Antibody Fv design against a Halobacteriales transcriptional regulator

The Fv covers a mostly helical surface of a transcriptional regulator from Halobacteriales, where exposed hydrophobic side chains lie among many charged ones. Every structure and every verdict on binding here comes from computation, not experiment.

Target, possibly one domain of the protein: MVDNEPGLEAWKEHTSAFDRVRSVAEAVAQPRSASDIADETLVAENTARSHLKRLVEMSVLLKTDRGGTTLYTPDPLYVRLRTLRELLEEYGHDGLIGL

Starting Fv: VH: QVQLQQPGAELVKPGASVKLSCKASGYTFTDAFMNWVKQRPGQGLEWIGNIFPELGLTHYNEKFKNKATLTVDTSSSTAYMQLSSLTSDDSAVYYCANKNLGKFYWGQGTLVTVSA VL: DIVMTQAAPSVPVTPGESVSISCRSSKSLLNSFGDYLLYWFLQRPGQSPQLLIYRASNRASGVPDRFSGSGSGTAFTLRISRVEAEDVGVYYCLQTRQSPNTFGAGTKLELK

The predicted pose of the binder on its target:
């Protein structure tokens, strides 16, 4: 049983497993394993691997195999494009982004 | 680890200007917004504006566009805010805050006291 | 400008209770990536603000699991389960969907 269940259960109830995995994985400072991401997001490890695979296919993440362990990092191109789009939206250039 | 280093205090006279600094480390300075926030004693937080260092692009809250000027020195990873024509209403703590891919990191703030 | 409303200026609480703090925006905070650009900060007495929740529901690194964020569109909630003494301070919401970025007025969490 999780010691901090009310706050953590609320996050699980109001955020999909995919969105929890995406939001953690895209913000990691160093490469992380599916097990590490599953623990932080309260997602079963098999489910986390499925979402991480999908995020790699979407070019949100990159993967690296090291010592038999797959590690995930945010794709640098995705990070730059997201930052630029957020900048343009914040300053009212949404029409340019819609292109 | 992201760190934003600000001087603790500045004592200034009415009508003068002051230039506040915010030295950044622990991330690529040119890739993230630097925000500036005002807090008067015992009061809430007020967004002044931000700057995107790579492009030098600035946006200001209309309330502050004739008060604050935001600049950067990318060679020293330092953001600056100049406050002009100081009055007692400008006495406050001023924070810099870095926004990086949805995250926010805050400096410790600079207490500006405008003393007549 | 997007107006951020925190209707409660203060909330008294007994340690061990759970509490919710509300924040409303005058416009949707949804961006093109499907995220709500709504942030929660705690400012403890004498300290700079500390990030608790980013993009409405994501807990920042090092923030205890008893903090959670929820909501969508224009209505957002910060929930604190089993409040502890160190949770005392002022809680602010911030939107960054649109310039100027705007804070709510803050909600002070006080021990009874």
């Amino acid at each position: 049983m999780v010691d901090n269940e009310p706050g953590l259960e609320a996050w699980k109830e109001h955020t999909s497993a995919f969105d929890r995995v995406r939001s953690v994985a895209e913000a990691v400072a160093q490469p992380r394993s599916a097990s590490d991401i599953a623990d932080e997001t309260l997602v079963a490890e098999n489910t986390a691997r499925s979402h991480l695979k999908r995020l790699v296919e979407m070019s949100v993440l990159l993967k690296t195999d090291r010592g038999g362990t797959t590690l995930y990092t945010p794709d640098p191109l995705y990070v730059r494009l997201r930052t630029l789009r957020e900048l343009l939206e914040e300053y009212g250039h949404d029409g340019l982004i819609g292109l | 680890q992201v760190q934003l280093q600000q001087p603790g205090a500045e004592l200034v006279k009415p009508g003068a200007s002051v230039k506040l600094s915010c030295k950044a480390s622990g991330y690529t300075f040119t890739d993230a917004f630097m925000n500036w926030v005002k807090q008067r004693p015992g009061q809430g937080l007020e967004w002044i504006g931000n700057i995107f260092p790579e492009l030098g692009l600035t946006h200001y809250n209309e309330k502050f566009k004739n008060k604050a000027t935001l600049t950067v020195d990318t060679s020293s990873s330092t953001a600056y805010m100049q406050l002009s024509s100081l009055t007692s209403d400008d006495s406050a703590v001023y924070y810099c805050a870095n926004k990086n891919l949805g995250k926010f990191y805050w400096g410790q703030g600079t207490l500006v006291t405008v003393s007549a | 400008d997007i107006v951020m409303t925190q209707a409660a200026p203060s909330v008294p609480v007994t340690p061990g209770e759970s509490v919710s703090i509300s924040c409303r925006s005058s416009k949707s905070l949804l961006n093109s990536f499907g995220d709500y650009l709504l942030y929660w900060f705690l400012q403890r007495p004498g300290q700079s603000p500390q990030l608790l929740i980013y993009r409405a529901s994501n807990r920042a690194s090092g923030v205890p699991d008893r903090f959670s964020g929820s909501g969508s569109g224009t209505a957002f909630t910060l929930r604190i389960s089993r409040v502890e003494a160190e949770d005392v301070g002022v809680y602010y919401c911030l939107q960054t969907r649109q310039s100027p970025n705007t804070f709510g007025a803050g909600t002070k969490l006080e021990l009874k």

Numbering is sequential along each chain, not by an antibody scheme. At the start, the heavy chain lies over target V79, T83, L87 and Y91, while the light chain reaches target R82, E89 and E90 and the region around E26. Each trial alters the template, the best design so far, and is compared with it.

1. Light-chain S99->T, in CDR-L3, is computed to be unfavorable. The serine rests against target E90 and Y91 and makes a backbone-to-backbone hydrogen bond with E90. The threonine cannot be placed with confidence, so the contacts offer no explanation. The template stays.

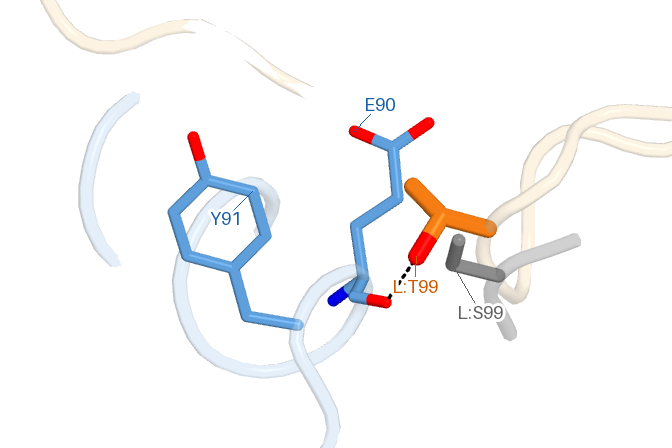
Light-chain S99->T beside target E90 and Y91, with the old side chain gray, the new one orange and target residues blue. Here and below, any dashes link polar atoms that lie close in one sampled model; a bond that most other predictions lack is treated as absent in the text.

2. Heavy-chain F33->V, in CDR-H1, is expected to give a much stronger binder and becomes the template. Both side chains touch target L87, but with valine, heavy-chain L55, N100 and L101 gain contact with target L84, V79 and Y78, respectively. Removing the ring probably lets the loops settle along the helix, outweighing losses such as the contact of heavy-chain L57 with target Y91.

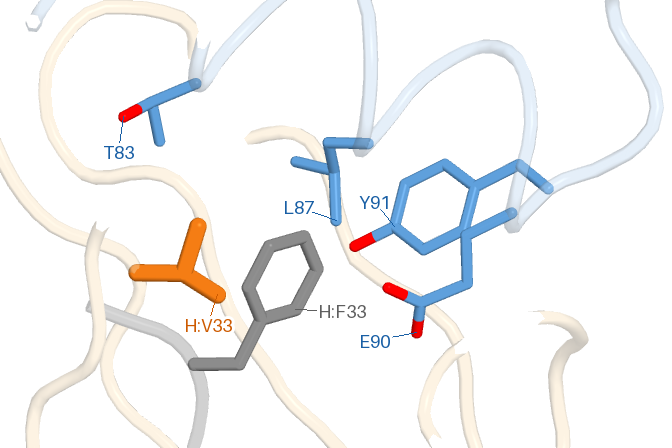
Heavy-chain F33->V with target T83, L87, E90 and Y91.

3. Light-chain S99->Y is computed to be strongly unfavorable and is dropped. Tyrosine keeps the backbone bond to target E90 and adds contact with Y91, but heavy-chain N50 loses its hydrogen bonds to those same residues. The ring seems to gain its contact at the expense of a polar network spanning the two antibody chains.

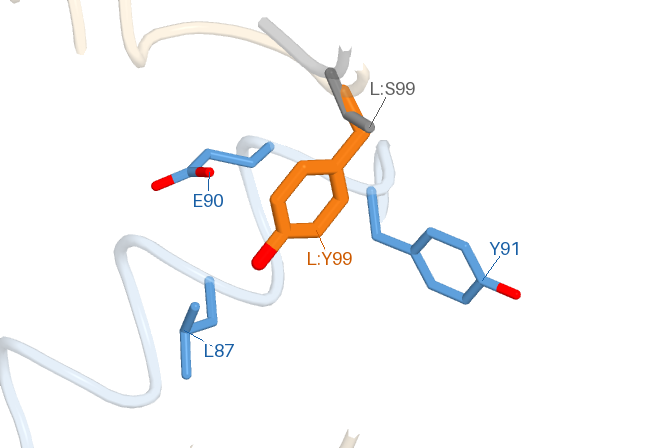
Light-chain S99->Y with target L87, E90 and Y91.

4. With heavy-chain L101->E, in CDR-H3, the Fv is expected to be a weaker binder, so leucine stays. It lies against target E26, Y78, V79 and R82, whereas glutamate touches only V79 and forms no salt bridge with R82. This site appears to need nonpolar bulk, which can cover even the stems of charged side chains.

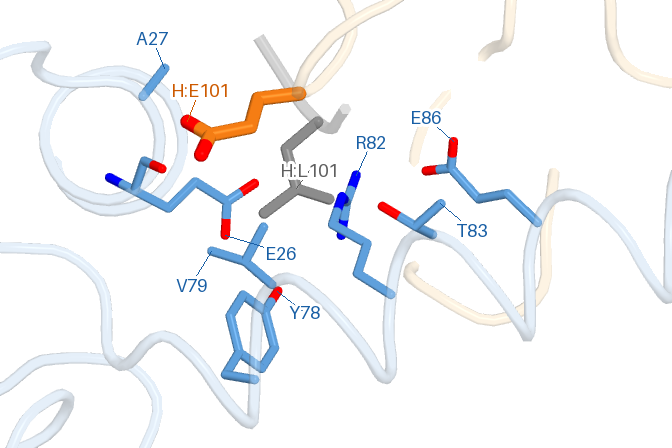
Heavy-chain L101->E with target E26, Y78, V79 and R82.

5. Light-chain D35->Q, in CDR-L1, is computed to be about neutral, and the template is unchanged. Aspartate forms salt bridges with target R22 and R82 but also sits near the acidic E26 and E86. Glutamine simply hydrogen-bonds to target R82. On this patch of mixed charge, lost attraction and relieved repulsion may roughly cancel.

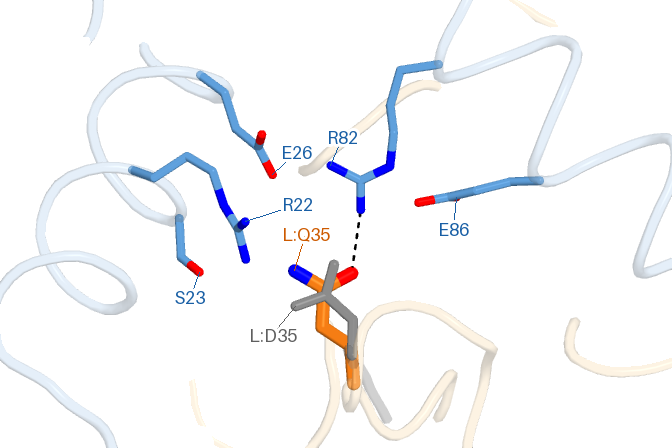
Light-chain D35->Q with target R22, E26, R82 and E86.

6. Light-chain Q98->K, in CDR-L3, is computed to be favorable and joins heavy-chain V33 in the template. Glutamine only grazes target E90, and lysine brushes E89 and E90 without forming a salt bridge. Elsewhere, heavy-chain K103 gains contact with target A27. These small differences do not clearly explain the gain.

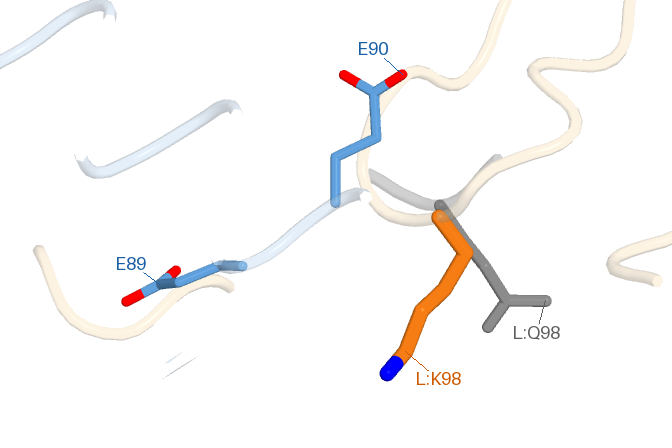
Light-chain Q98->K with target E89 and E90.

7. Light-chain S99->G is expected to make a weaker binder and is not kept. The backbone bond to target E90 survives, but the packing against it goes, as do the hydrogen bonds from heavy-chain N50 to target E90 and Y91. Since glycine adds no bulk, serine probably does more than fit: it may help hold this junction in shape.

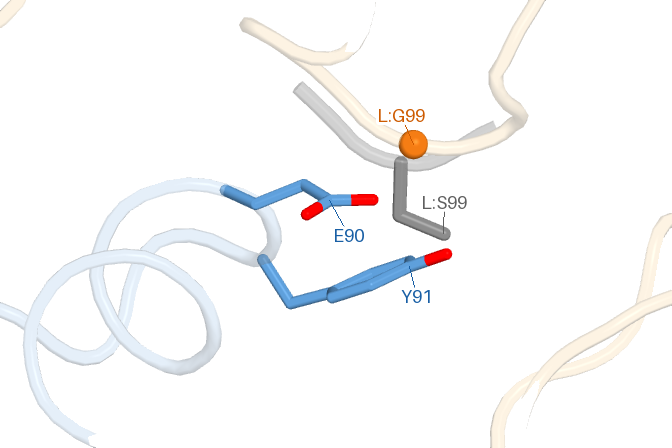
Light-chain S99->G with target E90 and Y91.

8. Heavy-chain D31->N, in CDR-H1, is computed to be unfavorable, so aspartate remains. Its salt bridge with target R80 becomes a simple contact, and heavy-chain K103 loses its hold on target A27 and V28. Asparagine has nearly the same shape, which suggests that the negative charge is what counts here.

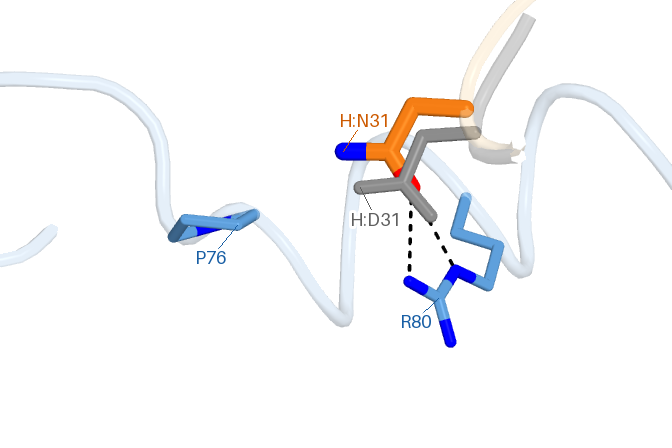
Heavy-chain D31->N with target P76 and R80.

9. Heavy-chain G102->D, in CDR-H3, is expected to yield a much weaker binder and is discarded. Glycine scarcely reaches target A27. Aspartate presses against it, while heavy-chain K103 and light-chain Y54 lose contact with that alanine, and K103 also loses its hydrogen bond to the target V28 backbone. A carboxylate near target E26 may add repulsion to this disruption.

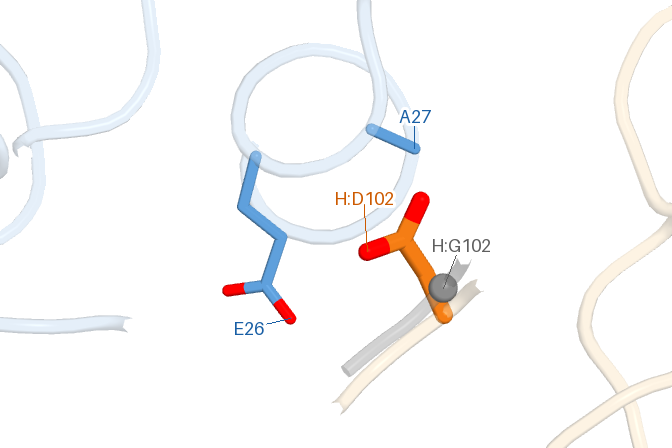
Heavy-chain G102->D with target E26 and A27.

10. Heavy-chain G102->N is computed to be unfavorable, and glycine stays. Asparagine touches target A27 and hydrogen-bonds to the E26 backbone, yet heavy-chain K103 again loses target A27 and V28. The penalty is smaller than with aspartate, consistent with a polar side chain disturbing the loop and a negative charge making matters worse.

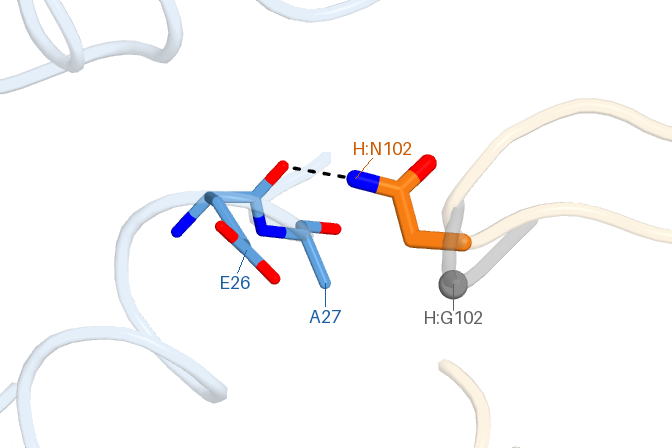
Heavy-chain G102->N with target E26 and A27.

11. The heavy-chain H59->W variant, altered in CDR-H2, is expected to be a much weaker binder and is set aside. Histidine lies against target Y91, with a backbone hydrogen bond to it. Tryptophan touches target L87 and Y91 but loses that bond, and the salt bridge from heavy-chain E54 to target R80 breaks. The larger ring probably shifts the whole loop.

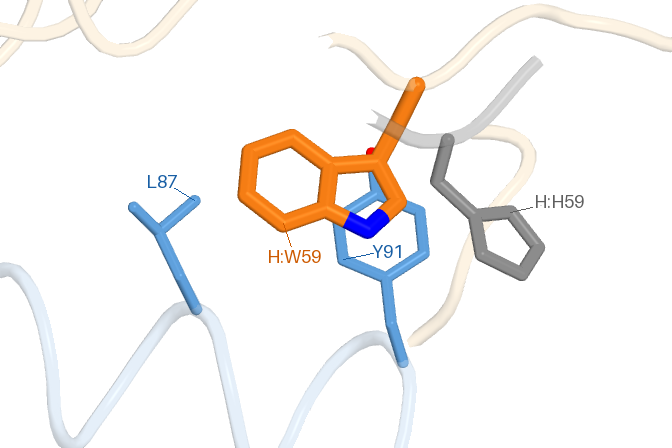
Heavy-chain H59->W with target L87 and Y91.

12. Light-chain K98->N is computed to make little difference, so lysine is retained. Asparagine has only a glancing contact with target E90, where lysine brushes E89 as well. Because a neutral residue does about as well, positive charge is unlikely to explain lysine's advantage over glutamine.

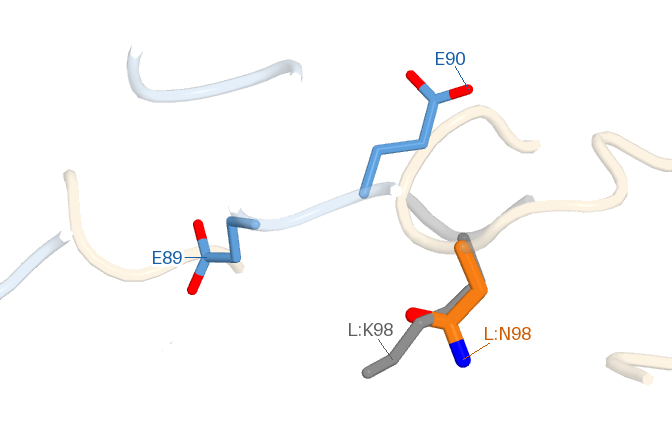
Light-chain K98->N with target E89 and E90.

13. Light-chain N31->Y, in CDR-L1, is computed to be strongly unfavorable and is not adopted. Asparagine hydrogen-bonds to target E86, whereas tyrosine merely leans on E86 and E89. Next door, light-chain S32 loses its backbone and side-chain hydrogen bonds to target E89. These carboxylates seem better served by small hydrogen-bond donors than by a covering ring.

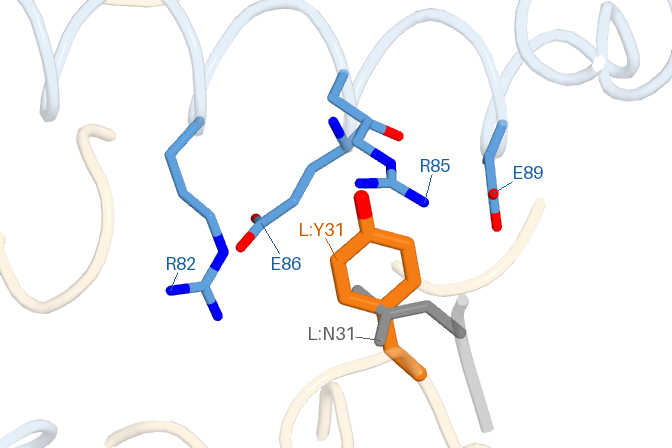
Light-chain N31->Y with target R82, R85, E86 and E89.

14. Heavy-chain G102->P leaves the expected binding about level, and the template stands. Proline fits against target E26 and A27. Heavy-chain K99 gains a salt bridge with target E86, while heavy-chain L55 and L101 lose target L84 and Y78, respectively, in what looks like an even trade. The position can evidently take a compact nonpolar side chain more readily than aspartate or asparagine.

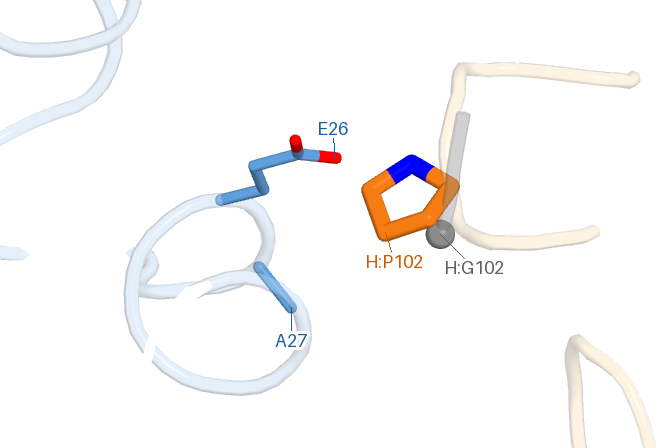
Heavy-chain G102->P with target E26 and A27.

15. Light-chain S99->R is expected to produce a much weaker binder and is rejected. Despite the acidic surroundings, arginine makes no salt bridge. It lies against target Y91 and gives up serine's backbone bond to E90, while heavy-chain N50 loses its grip on that tyrosine. Local fit appears to matter more here than complementary charge.

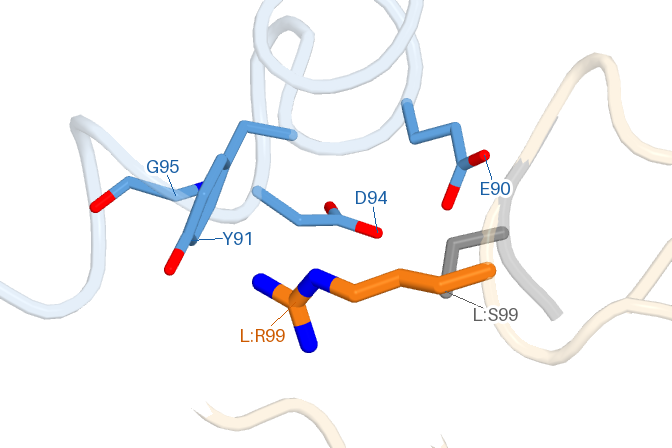
Light-chain S99->R with target E90, Y91, D94 and G95.

16. Light-chain N101->Y, in CDR-L3, is computed to be highly unfavorable, so asparagine stays. Both residues hydrogen-bond to target E90; tyrosine also packs against it, and heavy-chain K99 gains a salt bridge to it. However, heavy-chain N50 loses its bond to target E90 and its packing with Y91. The ring probably forces a poorer arrangement around the glutamate despite these additions.

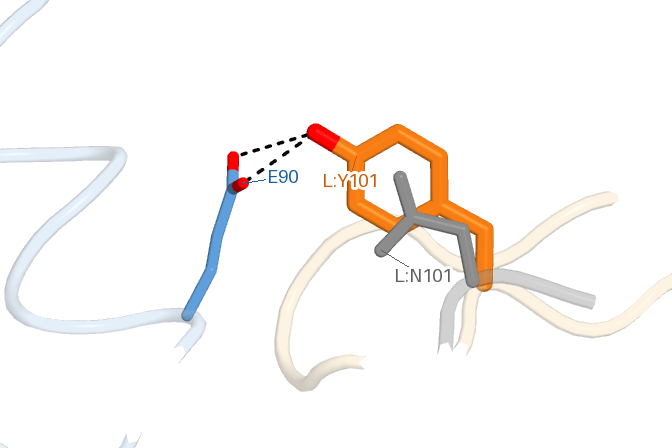
Light-chain N101->Y with target E90.

17. With light-chain S99->I, the Fv is expected to be a far weaker binder, and serine is kept. Isoleucine preserves the backbone bond to target E90 and reaches Y91, but heavy-chain N50 no longer hydrogen-bonds to or rests against that tyrosine. Every confidently placed replacement of this serine loses that hydrogen bond, making it a plausible common cause.

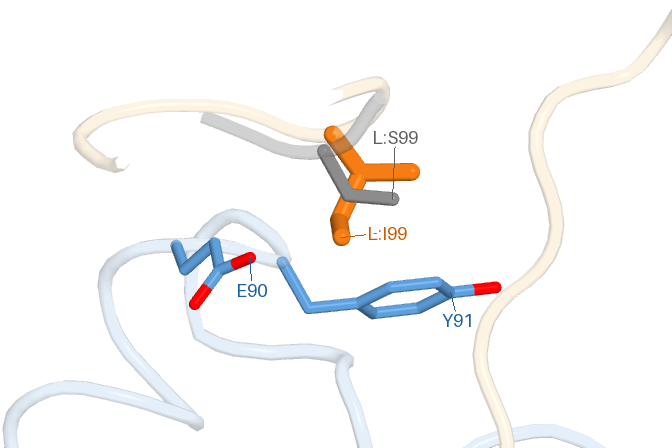
Light-chain S99->I with target E90 and Y91.

The best design carries heavy-chain F33->V / light-chain Q98->K. It is expected to be a much stronger binder than the starting Fv, and its interface is predicted with moderate confidence.

Final Fv: VH: QVQLQQPGAELVKPGASVKLSCKASGYTFTDAVMNWVKQRPGQGLEWIGNIFPELGLTHYNEKFKNKATLTVDTSSSTAYMQLSSLTSDDSAVYYCANKNLGKFYWGQGTLVTVSA VL: DIVMTQAAPSVPVTPGESVSISCRSSKSLLNSFGDYLLYWFLQRPGQSPQLLIYRASNRASGVPDRFSGSGSGTAFTLRISRVEAEDVGVYYCLQTRKSPNTFGAGTKLELK

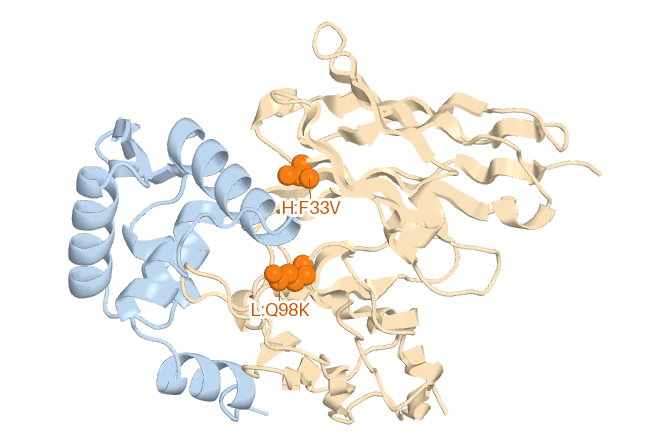
The final complex, with the target pale blue, the binder pale orange and side chains that differ from the start shown as orange spheres.

On the target's hydrophobic stretch from Y78 to L87, the predictions favor nonpolar side chains of modest size: valine over phenylalanine at heavy-chain 33, and leucine over glutamate at heavy-chain 101. Heavy-chain F52 and L55 complete that cover in the model. Near target A27, glycine or proline suits heavy-chain 102, while aspartate and asparagine are best avoided.

Around target E86, E89, E90 and Y91, the predictions favor compact hydrogen-bonding residues: light-chain N31, S99 and N101 and heavy-chain H59, supported by light-chain S32 and heavy-chain N50. Larger side chains at the tested positions add contact but disrupt existing hydrogen bonds, and even glycine is a poor substitute for light-chain S99.

Charge is favored where it has a clear partner, as heavy-chain D31 has in target R80. It appears dispensable at light-chain 35, which faces mixed charges, and at light-chain 98, where asparagine is predicted to serve about as well as lysine.